# Antibody Fv mutants against ZapA

The site on ZapA, a gammaproteobacterial cell division protein, poses a problem of mixed chemistry. Acidic and basic side chains lie among small hydrophobic patches on helices, strands and loops, so a binder must cover nonpolar surface without stranding the neighboring charges. All structures and binding effects here are model predictions, and experiments might show otherwise.

Target sequence: MEKSKVDINILGQDVSVMCTDDEKRILLKSRDRIVAEAEKVKEQTKNVGHDYFLVLVLLNIAGSDIKNQIKLDELSSVEKSLDIINEKIEEALK

Starting Fv: VH: QVKLVESGGGVVQPGRSLRLSCEASGFTLDDDAMHWVRQAPGKGLEWVAVIYFVTDLKYYADSVKGRFTISRDNSKNTVFMQMDSLRAEDTAVYYCHRKILIDGRWFSYWGQGTLVTVSS VL: DIQMTQSPSTLSASVGDRVTITCRASQSISKSLAWYQQKAGKAPKLLIYKASSLQSGVPSRFSGSGSETDFTLTISSLQPDDVATYYCQQSMLAPYTFGQGTKVEIK

Predicted structure:
Amino acid sequence: MEKSKVDINILGQDVSVMCTDDEKRILLKSRDRIVAEAEKVKEQTKNVGHDYFLVLVLLNIAGSDIKNQIKLDELSSVEKSLDIINEKIEEALK
Amino acid sequence: QVKLVESGGGVVQPGRSLRLSCEASGFTLDDDAMHWVRQAPGKGLEWVAVIYFVTDLKYYADSVKGRFTISRDNSKNTVFMQMDSLRAEDTAVYYCHRKILIDGRWFSYWGQGTLVTVSS
Amino acid sequence: DIQMTQSPSTLSASVGDRVTITCRASQSISKSLAWYQQKAGKAPKLLIYKASSLQSGVPSRFSGSGSETDFTLTISSLQPDDVATYYCQQSMLAPYTFGQGTKVEIK
């Protein structure tokens, strides 16, 4: 797939990225996610500098990613438990 | 070329509803956002609402929250604003407005505006 | 919400004068500030984006400066064609608020 230049604005910042069509879709959804996260913290940021505001947005996104990773690890643990149960059933039938 | 045409304005009594349309040409409703901006007679510009096309993310000015709904129909290349429980204060020319970033430059496109008059 | 306060509300100057309009944000918006010109009966027109970048086709007598909370639009030599109302707008956080406007007139 060929890459092309995509220009977007995120929280008032202009960004240019070379993207395939698939990467562009992810980039635009990421932009909308960042806008939504910024709107969640805007009341907390009335009296802070722009850099601190951006750090709060980053923390929200990173925290969400960590929560998602924990859920993925839990699902993997369930899969392993089912494998063990299946092995015990097979042994009992011997 | 980009063109925006608003329609659906008129004279209505308080408490009634209107639906505004903004028909776009020269681009598709898939990448950026569309805004509604209004201007009461003799007054300044007031931002009203936005829809971000990729995720349908929407925001509204406090003065219209709960009464106005922005939406779109991609098959008609049109953005709508449903205005319910209209008040005298909603009397204004309503513009649809698009800002787009191309090659590091911003471009701004406005429709001609459609007049909404709310009076008894 | 981010309030945008313009000053002055009305400005009267002679042709050739240097005109300065200010816009103040209630919190930092970095350089996410645009200036619009609106002539009577017309839709607004973008003059300046990103606080200081001049839009294509806008005369070079217009300039913008500022960052964070304090922004300025300058007309280096006022012309009759510049009679209009000028608005700033922030584009960082919704609601994407405008200033109240500055009406520029010729004496």

Numbering is sequential along each chain. Binder residues are marked VH or VL, and unmarked residues belong to ZapA. Each mutant is made from, and compared with, the best design so far, called the template.

## 1. VH 101

The model says tryptophan in place of VH Leu101 leaves the interface about as strong. The indole keeps leucine's packing on Asp7 and Asp14 but loses Ile8, and two neighboring hydrogen bonds disappear. Extra bulk appears to buy nothing along these strands, and leucine stays.

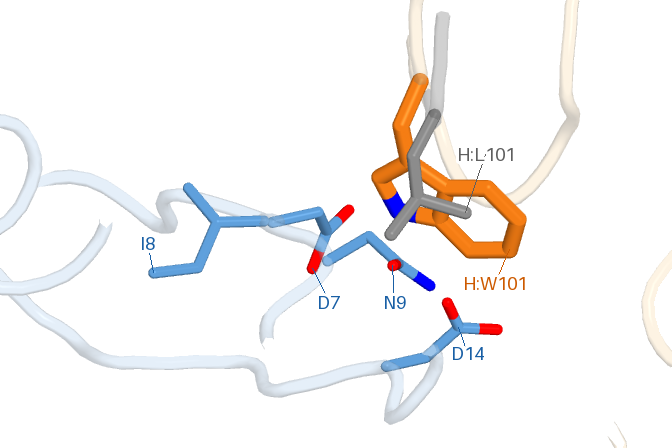
Tryptophan in place of VH Leu101 near Asp7, Ile8 and Asp14, with the old side chain gray, the new one orange and target residues blue. Here and below, any dashes link polar atoms that lie close in one sampled model; the discussion ignores those that don't recur across predictions.

## 2. VL 92

Introducing leucine in place of VL Met92 is predicted to raise binding. Both pack on Leu11 and His50, and leucine adds Phe53. A branched, less flexible side chain may suit this hydrophobic patch, even though hydrogen bonds from CDR-L1 to Gly12 and Gln13 are lost. This mutant becomes the template.

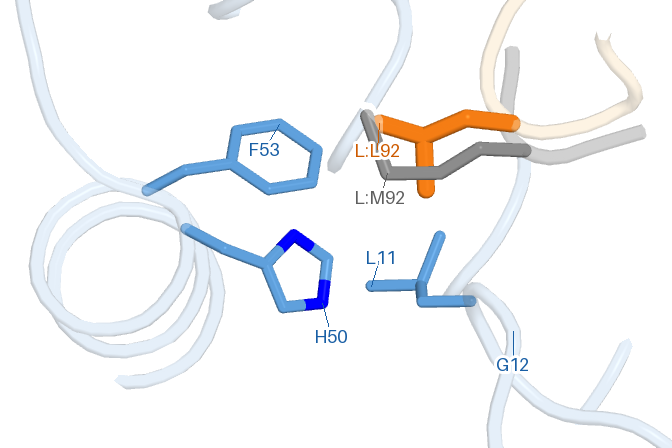
Leucine in place of VL Met92, with Leu11, His50 and Phe53.

## 3. VL 27 and 28

With tryptophan in place of VL Gln27 and aspartate in place of VL Ser28, predicted binding improves. Glutamine packed only on Lys46, whereas the broad indole covers Lys42, Thr45, Lys46, Asn47 and Phe53. Serine scarcely reached the target, but aspartate packs on Gly49 and His50, hydrogen-bonds to the His50 backbone and makes a backbone hydrogen bond with Asn47. Fuller coverage of this loop probably explains the gain, and both mutations are carried forward.

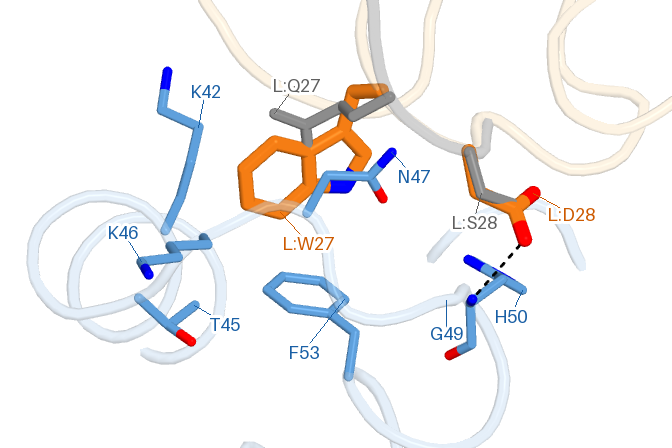
Tryptophan in place of VL Gln27 and aspartate in place of VL Ser28, with Lys42, Lys46, Asn47, His50 and Phe53.

## 4. VL 30

Relative to the template, asparagine in place of VL Ser30 seems to leave predicted complex formation unaffected. Either residue packs on His50, and the amide finds no new partner. Serine is retained.

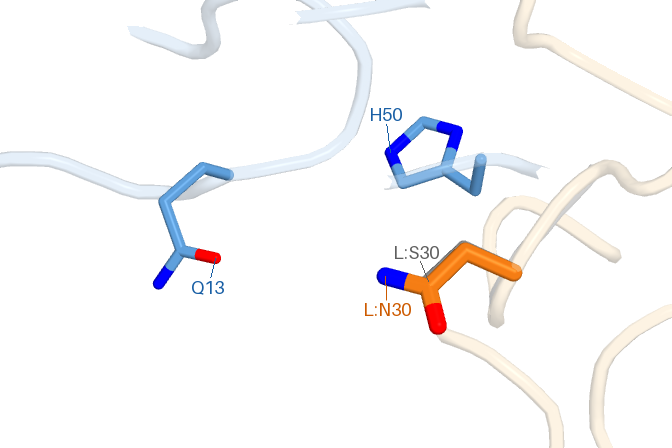
Asparagine in place of VL Ser30, with Gln13 and His50.

## 5. VL 28 and 94

The model says valine in place of VL Asp28, with glutamate in place of VL Ala94, weakens the interface. Valine keeps the loop packing but cannot hydrogen-bond to the His50 backbone. Glutamate gains a salt bridge with Arg31 but forfeits alanine's backbone hydrogen bonds with Glu39 and Lys42, and CDR-H2 loses packing. Either mutation could be responsible, and neither is kept.

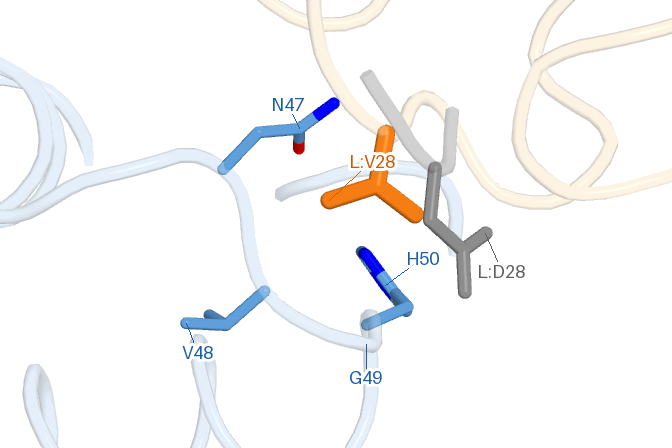
Valine in place of VL Asp28, with Asn47, Gly49 and His50.

## 6. VL 93 and 94

Introducing threonine in place of VL Leu93 and tyrosine in place of VL Ala94 should leave predicted binding much the same. Threonine gives up Ala38 and Glu39 but hydrogen-bonds to Lys42. Tyrosine preserves the backbone hydrogen bonds and packs on Val35 and Glu39. Gains and losses may cancel, and the template stands.

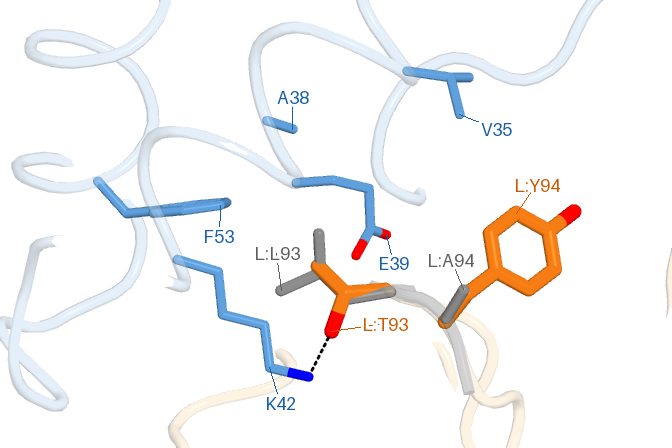
Threonine in place of VL Leu93 and tyrosine in place of VL Ala94, with Val35, Ala38, Glu39 and Lys42.

## 7. VH 54

For the mutant with aspartate in place of VH Val54, predicted binding deteriorates. Valine packs on Leu28 and Lys29, while aspartate keeps only Leu28 and forms no salt bridge. Neighboring CDR-H2 contacts with Asp32 and Val35 also go. A carboxylate is probably costly against leucine and near Asp32, so valine stays.

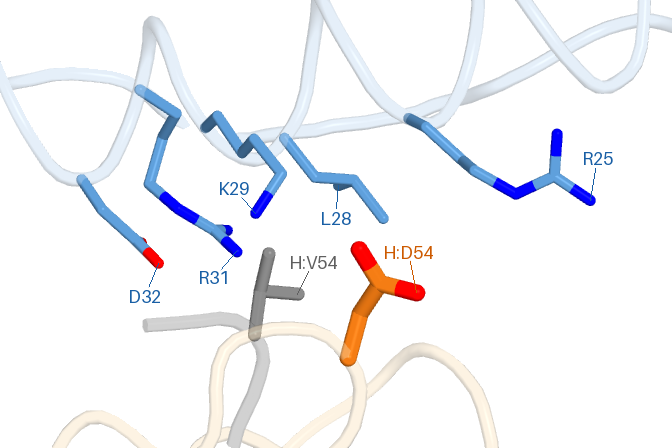
Aspartate in place of VH Val54, with Leu28, Lys29 and Asp32.

## 8. VH 59 and VL 28

Relative to the template, leucine in place of VH Tyr59 plus serine in place of VL Asp28 seems to disfavor the modelled complex. Leucine still packs on Glu39, as tyrosine did, but serine loses aspartate's hydrogen bonds and only grazes His50. VL Ser30 also leaves His50. The pair is discarded without showing which mutation matters.

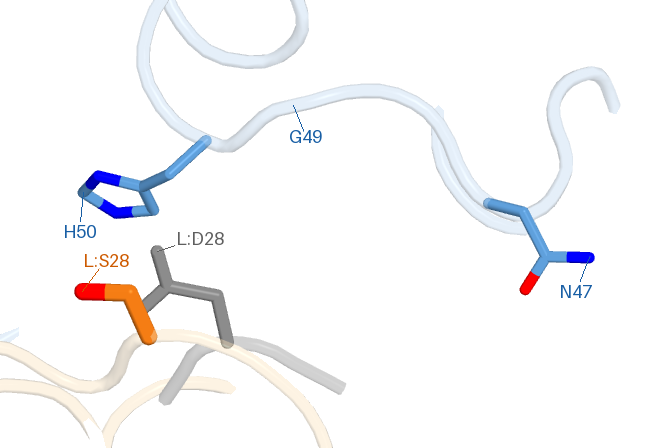
Serine in place of VL Asp28, with Asn47, Gly49 and His50.

## 9. VL 95

The model says glycine in place of VL Pro95 strengthens the interface. Proline only brushes Lys42, and glycine only brushes Glu39. VL Ile2 gains packing on Lys42, while CDR-H2 loses Val35 and Ala36. These contacts do not explain the gain, though a freer backbone might let CDR-L3 settle better. Glycine enters the template.

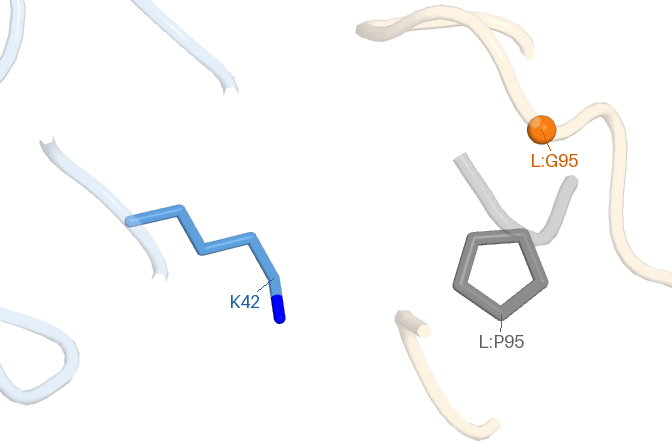
Glycine in place of VL Pro95, with Lys42.

## 10. VL 28

Introducing serine alone in place of VL Asp28 is expected to leave binding intact. Serine now keeps the Gly49 and His50 packing and the backbone bond with Asn47, trading the hydrogen bond to His50 for another to Asn47. Aspartate stays but appears dispensable. This points toward VL Trp27 in mutant 3 and VH Leu59 in mutant 8, although the templates differ.

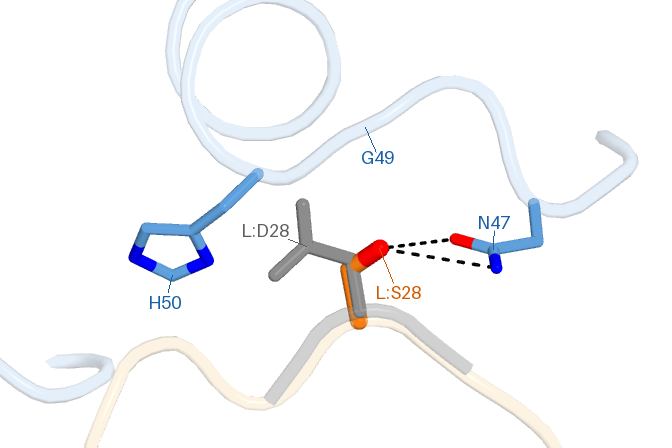
Serine in place of VL Asp28, beside Asn47, Gly49 and His50.

## 11. VL 32

With tyrosine in place of VL Ser32, predicted binding declines. Serine hardly reaches Gly12, whereas tyrosine packs on Gly12 and Gln13 and hydrogen-bonds to the latter. CDR-H2 regains Val35 and Ala36, but VL Leu93 loses Ala38 and Glu39. The ring may shift the Fv enough to outweigh its new contacts, and serine is retained.

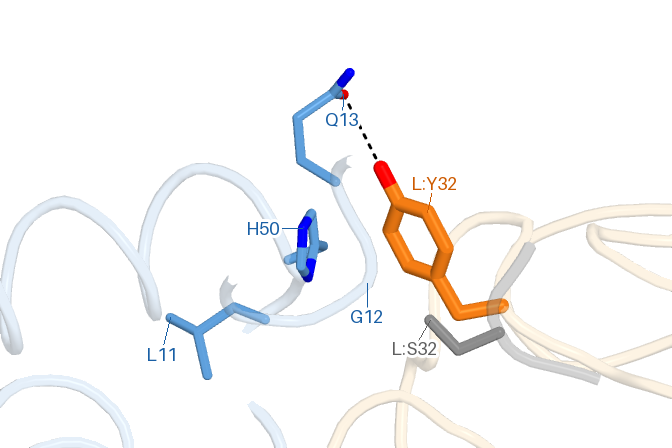
Tyrosine in place of VL Ser32, with Gly12 and Gln13.

## 12. VH 102

Relative to the template, phenylalanine in place of VH Ile102 seems neutral for predicted complex formation. Both make only glancing contact with Asp7, so the ring has little to cover. Isoleucine stays.

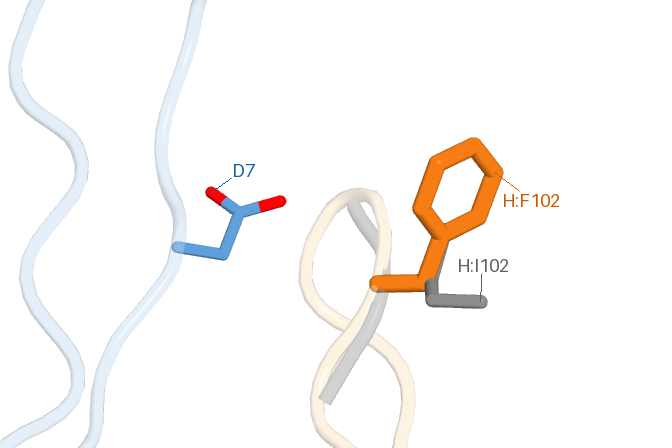
Phenylalanine in place of VH Ile102, with Asp7.

## 13. VH 52

The model says arginine in place of VH Tyr52 leaves interface strength about unchanged. Arginine keeps the packing on Asp32 and adds a salt bridge to it, but sits near the like charge of Arg31, which loses its bridge with VH Asp32. The electrostatic changes plausibly cancel, and tyrosine remains.

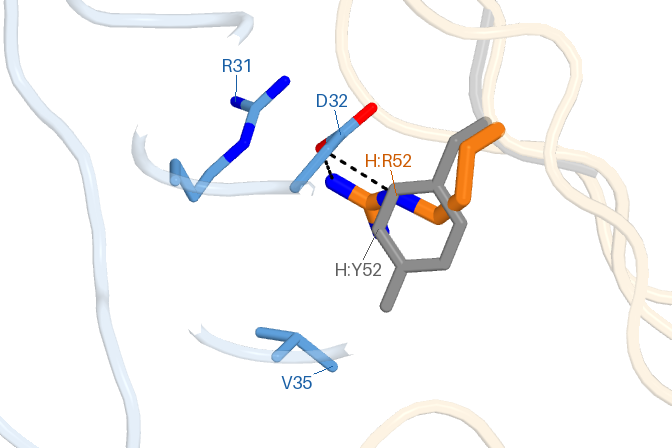
Arginine in place of VH Tyr52, with Arg31 and Asp32.

## 14. VH 59 and VL 93

Introducing tryptophan in place of VH Tyr59 and isoleucine in place of VL Leu93 is predicted to lower binding. Tryptophan extends packing from Glu39 to Val35 and Ala36. Isoleucine holds Glu39 and Lys42 but loses Ala38 and Phe53. That hydrophobic loss is a plausible cause, though neither mutation is tested alone. Both are dropped.

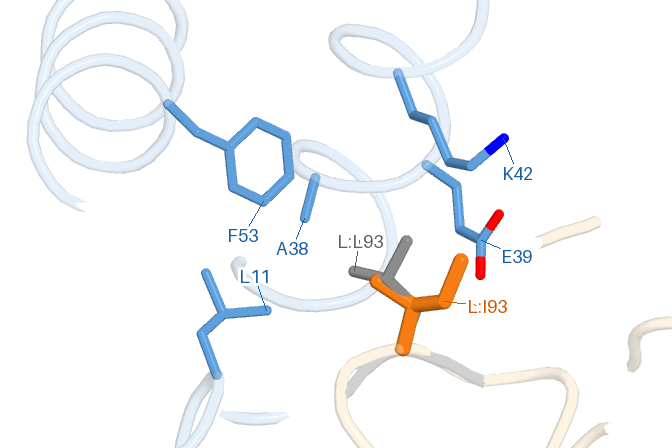
Isoleucine in place of VL Leu93, with Ala38, Glu39, Lys42 and Phe53.

## 15. VH 55

For the mutant with serine in place of VH Thr55, predicted binding persists essentially unchanged. Packing on Lys29 goes, but the hydrogen bond to Asp32 survives and a backbone bond joins it. The hydroxyl may matter more than the methyl. Threonine is retained.

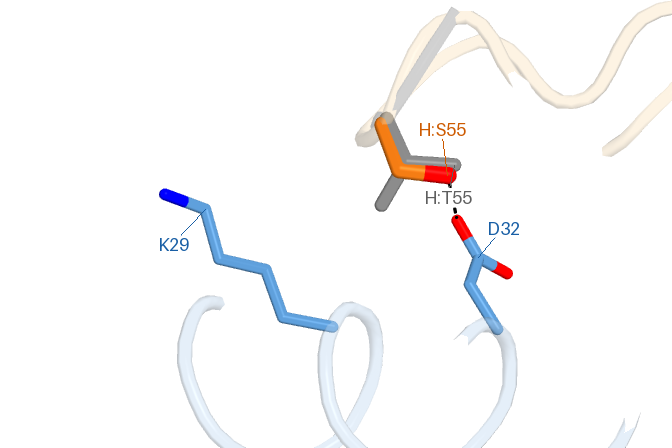
Serine in place of VH Thr55, with Lys29 and Asp32.

## 16. VH 52 and 103

Relative to the template, histidine in place of VH Tyr52 with tyrosine in place of VH Asp103 seems not to affect predicted complex formation. Histidine still packs on Asp32. The new tyrosine exchanges a salt bridge with Lys5 for packing, removes the like charge beside Asp7 and keeps the backbone hydrogen bond there. The template stands.

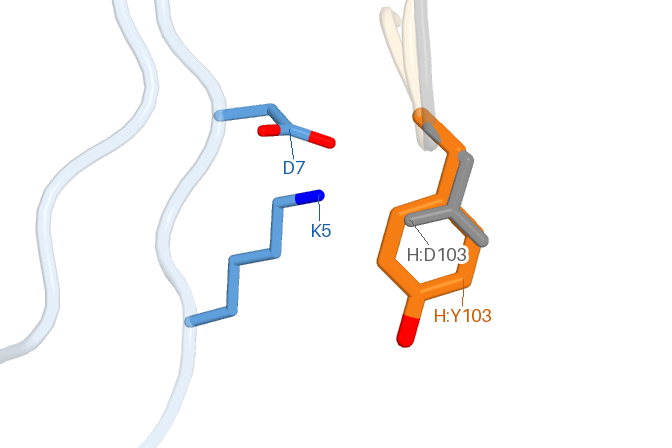
Tyrosine in place of VH Asp103, with Lys5 and Asp7.

## 17. VH 103

The model says glycine in place of VH Asp103 leaves the interface comparably strong. Attraction to Lys5 and repulsion from Asp7 vanish together and may offset each other. All three residues tried here share the backbone hydrogen bond with Asp7, suggesting that the side chain is secondary. Aspartate stays.

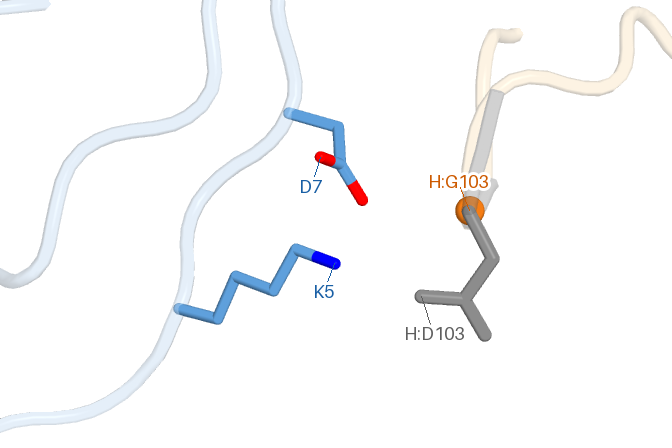
Glycine in place of VH Asp103, with Lys5 and Asp7.

## 18. VL 92

Introducing proline in place of VL Leu92 is expected to lower binding. Both pack on Leu11, and Glu39 packing passes from VL Leu93 to VL Ala94. The contacts explain little, but proline may distort CDR-L3. Leucine is retained.

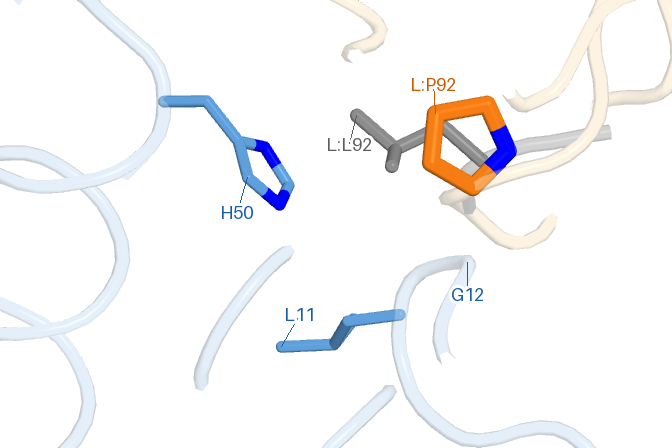
Proline in place of VL Leu92, with Leu11, Gly12 and His50.

## What the predictions favor

The best design is mutant 9, which carries VL Trp27, Asp28, Leu92 and Gly95. Its interface is modelled with confidence, and its predicted binding is far better than that of the starting Fv.

Final Fv: VH: QVKLVESGGGVVQPGRSLRLSCEASGFTLDDDAMHWVRQAPGKGLEWVAVIYFVTDLKYYADSVKGRFTISRDNSKNTVFMQMDSLRAEDTAVYYCHRKILIDGRWFSYWGQGTLVTVSS VL: DIQMTQSPSTLSASVGDRVTITCRASWDISKSLAWYQQKAGKAPKLLIYKASSLQSGVPSRFSGSGSETDFTLTISSLQPDDVATYYCQQSLLAGYTFGQGTKVEIK

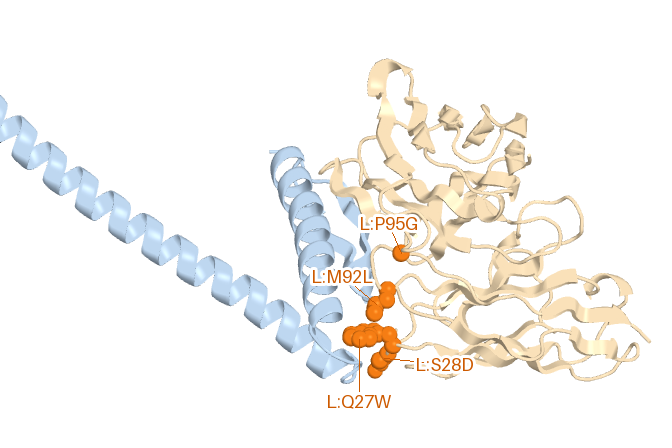
The final complex, with ZapA pale blue, the Fv pale orange and side chains that differ from the start as orange spheres.

On the light chain, the predictions favor a large aromatic at VL 27 across Lys42, the following loop and Phe53, with a small polar neighbor at VL 28. They favor leucine at VL 92 against Leu11 and glycine at VL 95. Leucine serves at VL 93 against Ala38 and Phe53, while VL 94 offers its backbone to Glu39.

On the heavy chain, they support a nonpolar VH 54 against Leu28, a hydroxyl at VH 55 for Asp32, and probably tyrosine at VH 59 beside Glu39. VH Leu101 and the backbone of VH 103 hold the strand around Asp7, while VH 52, 102 and 103 tolerate the replacements tried.

The predictions argue against a carboxylate at VH 54, a bulky ring at VL 32 and proline at VL 92. Added salt bridges or packing seem to offer little when they displace contacts the Fv already makes.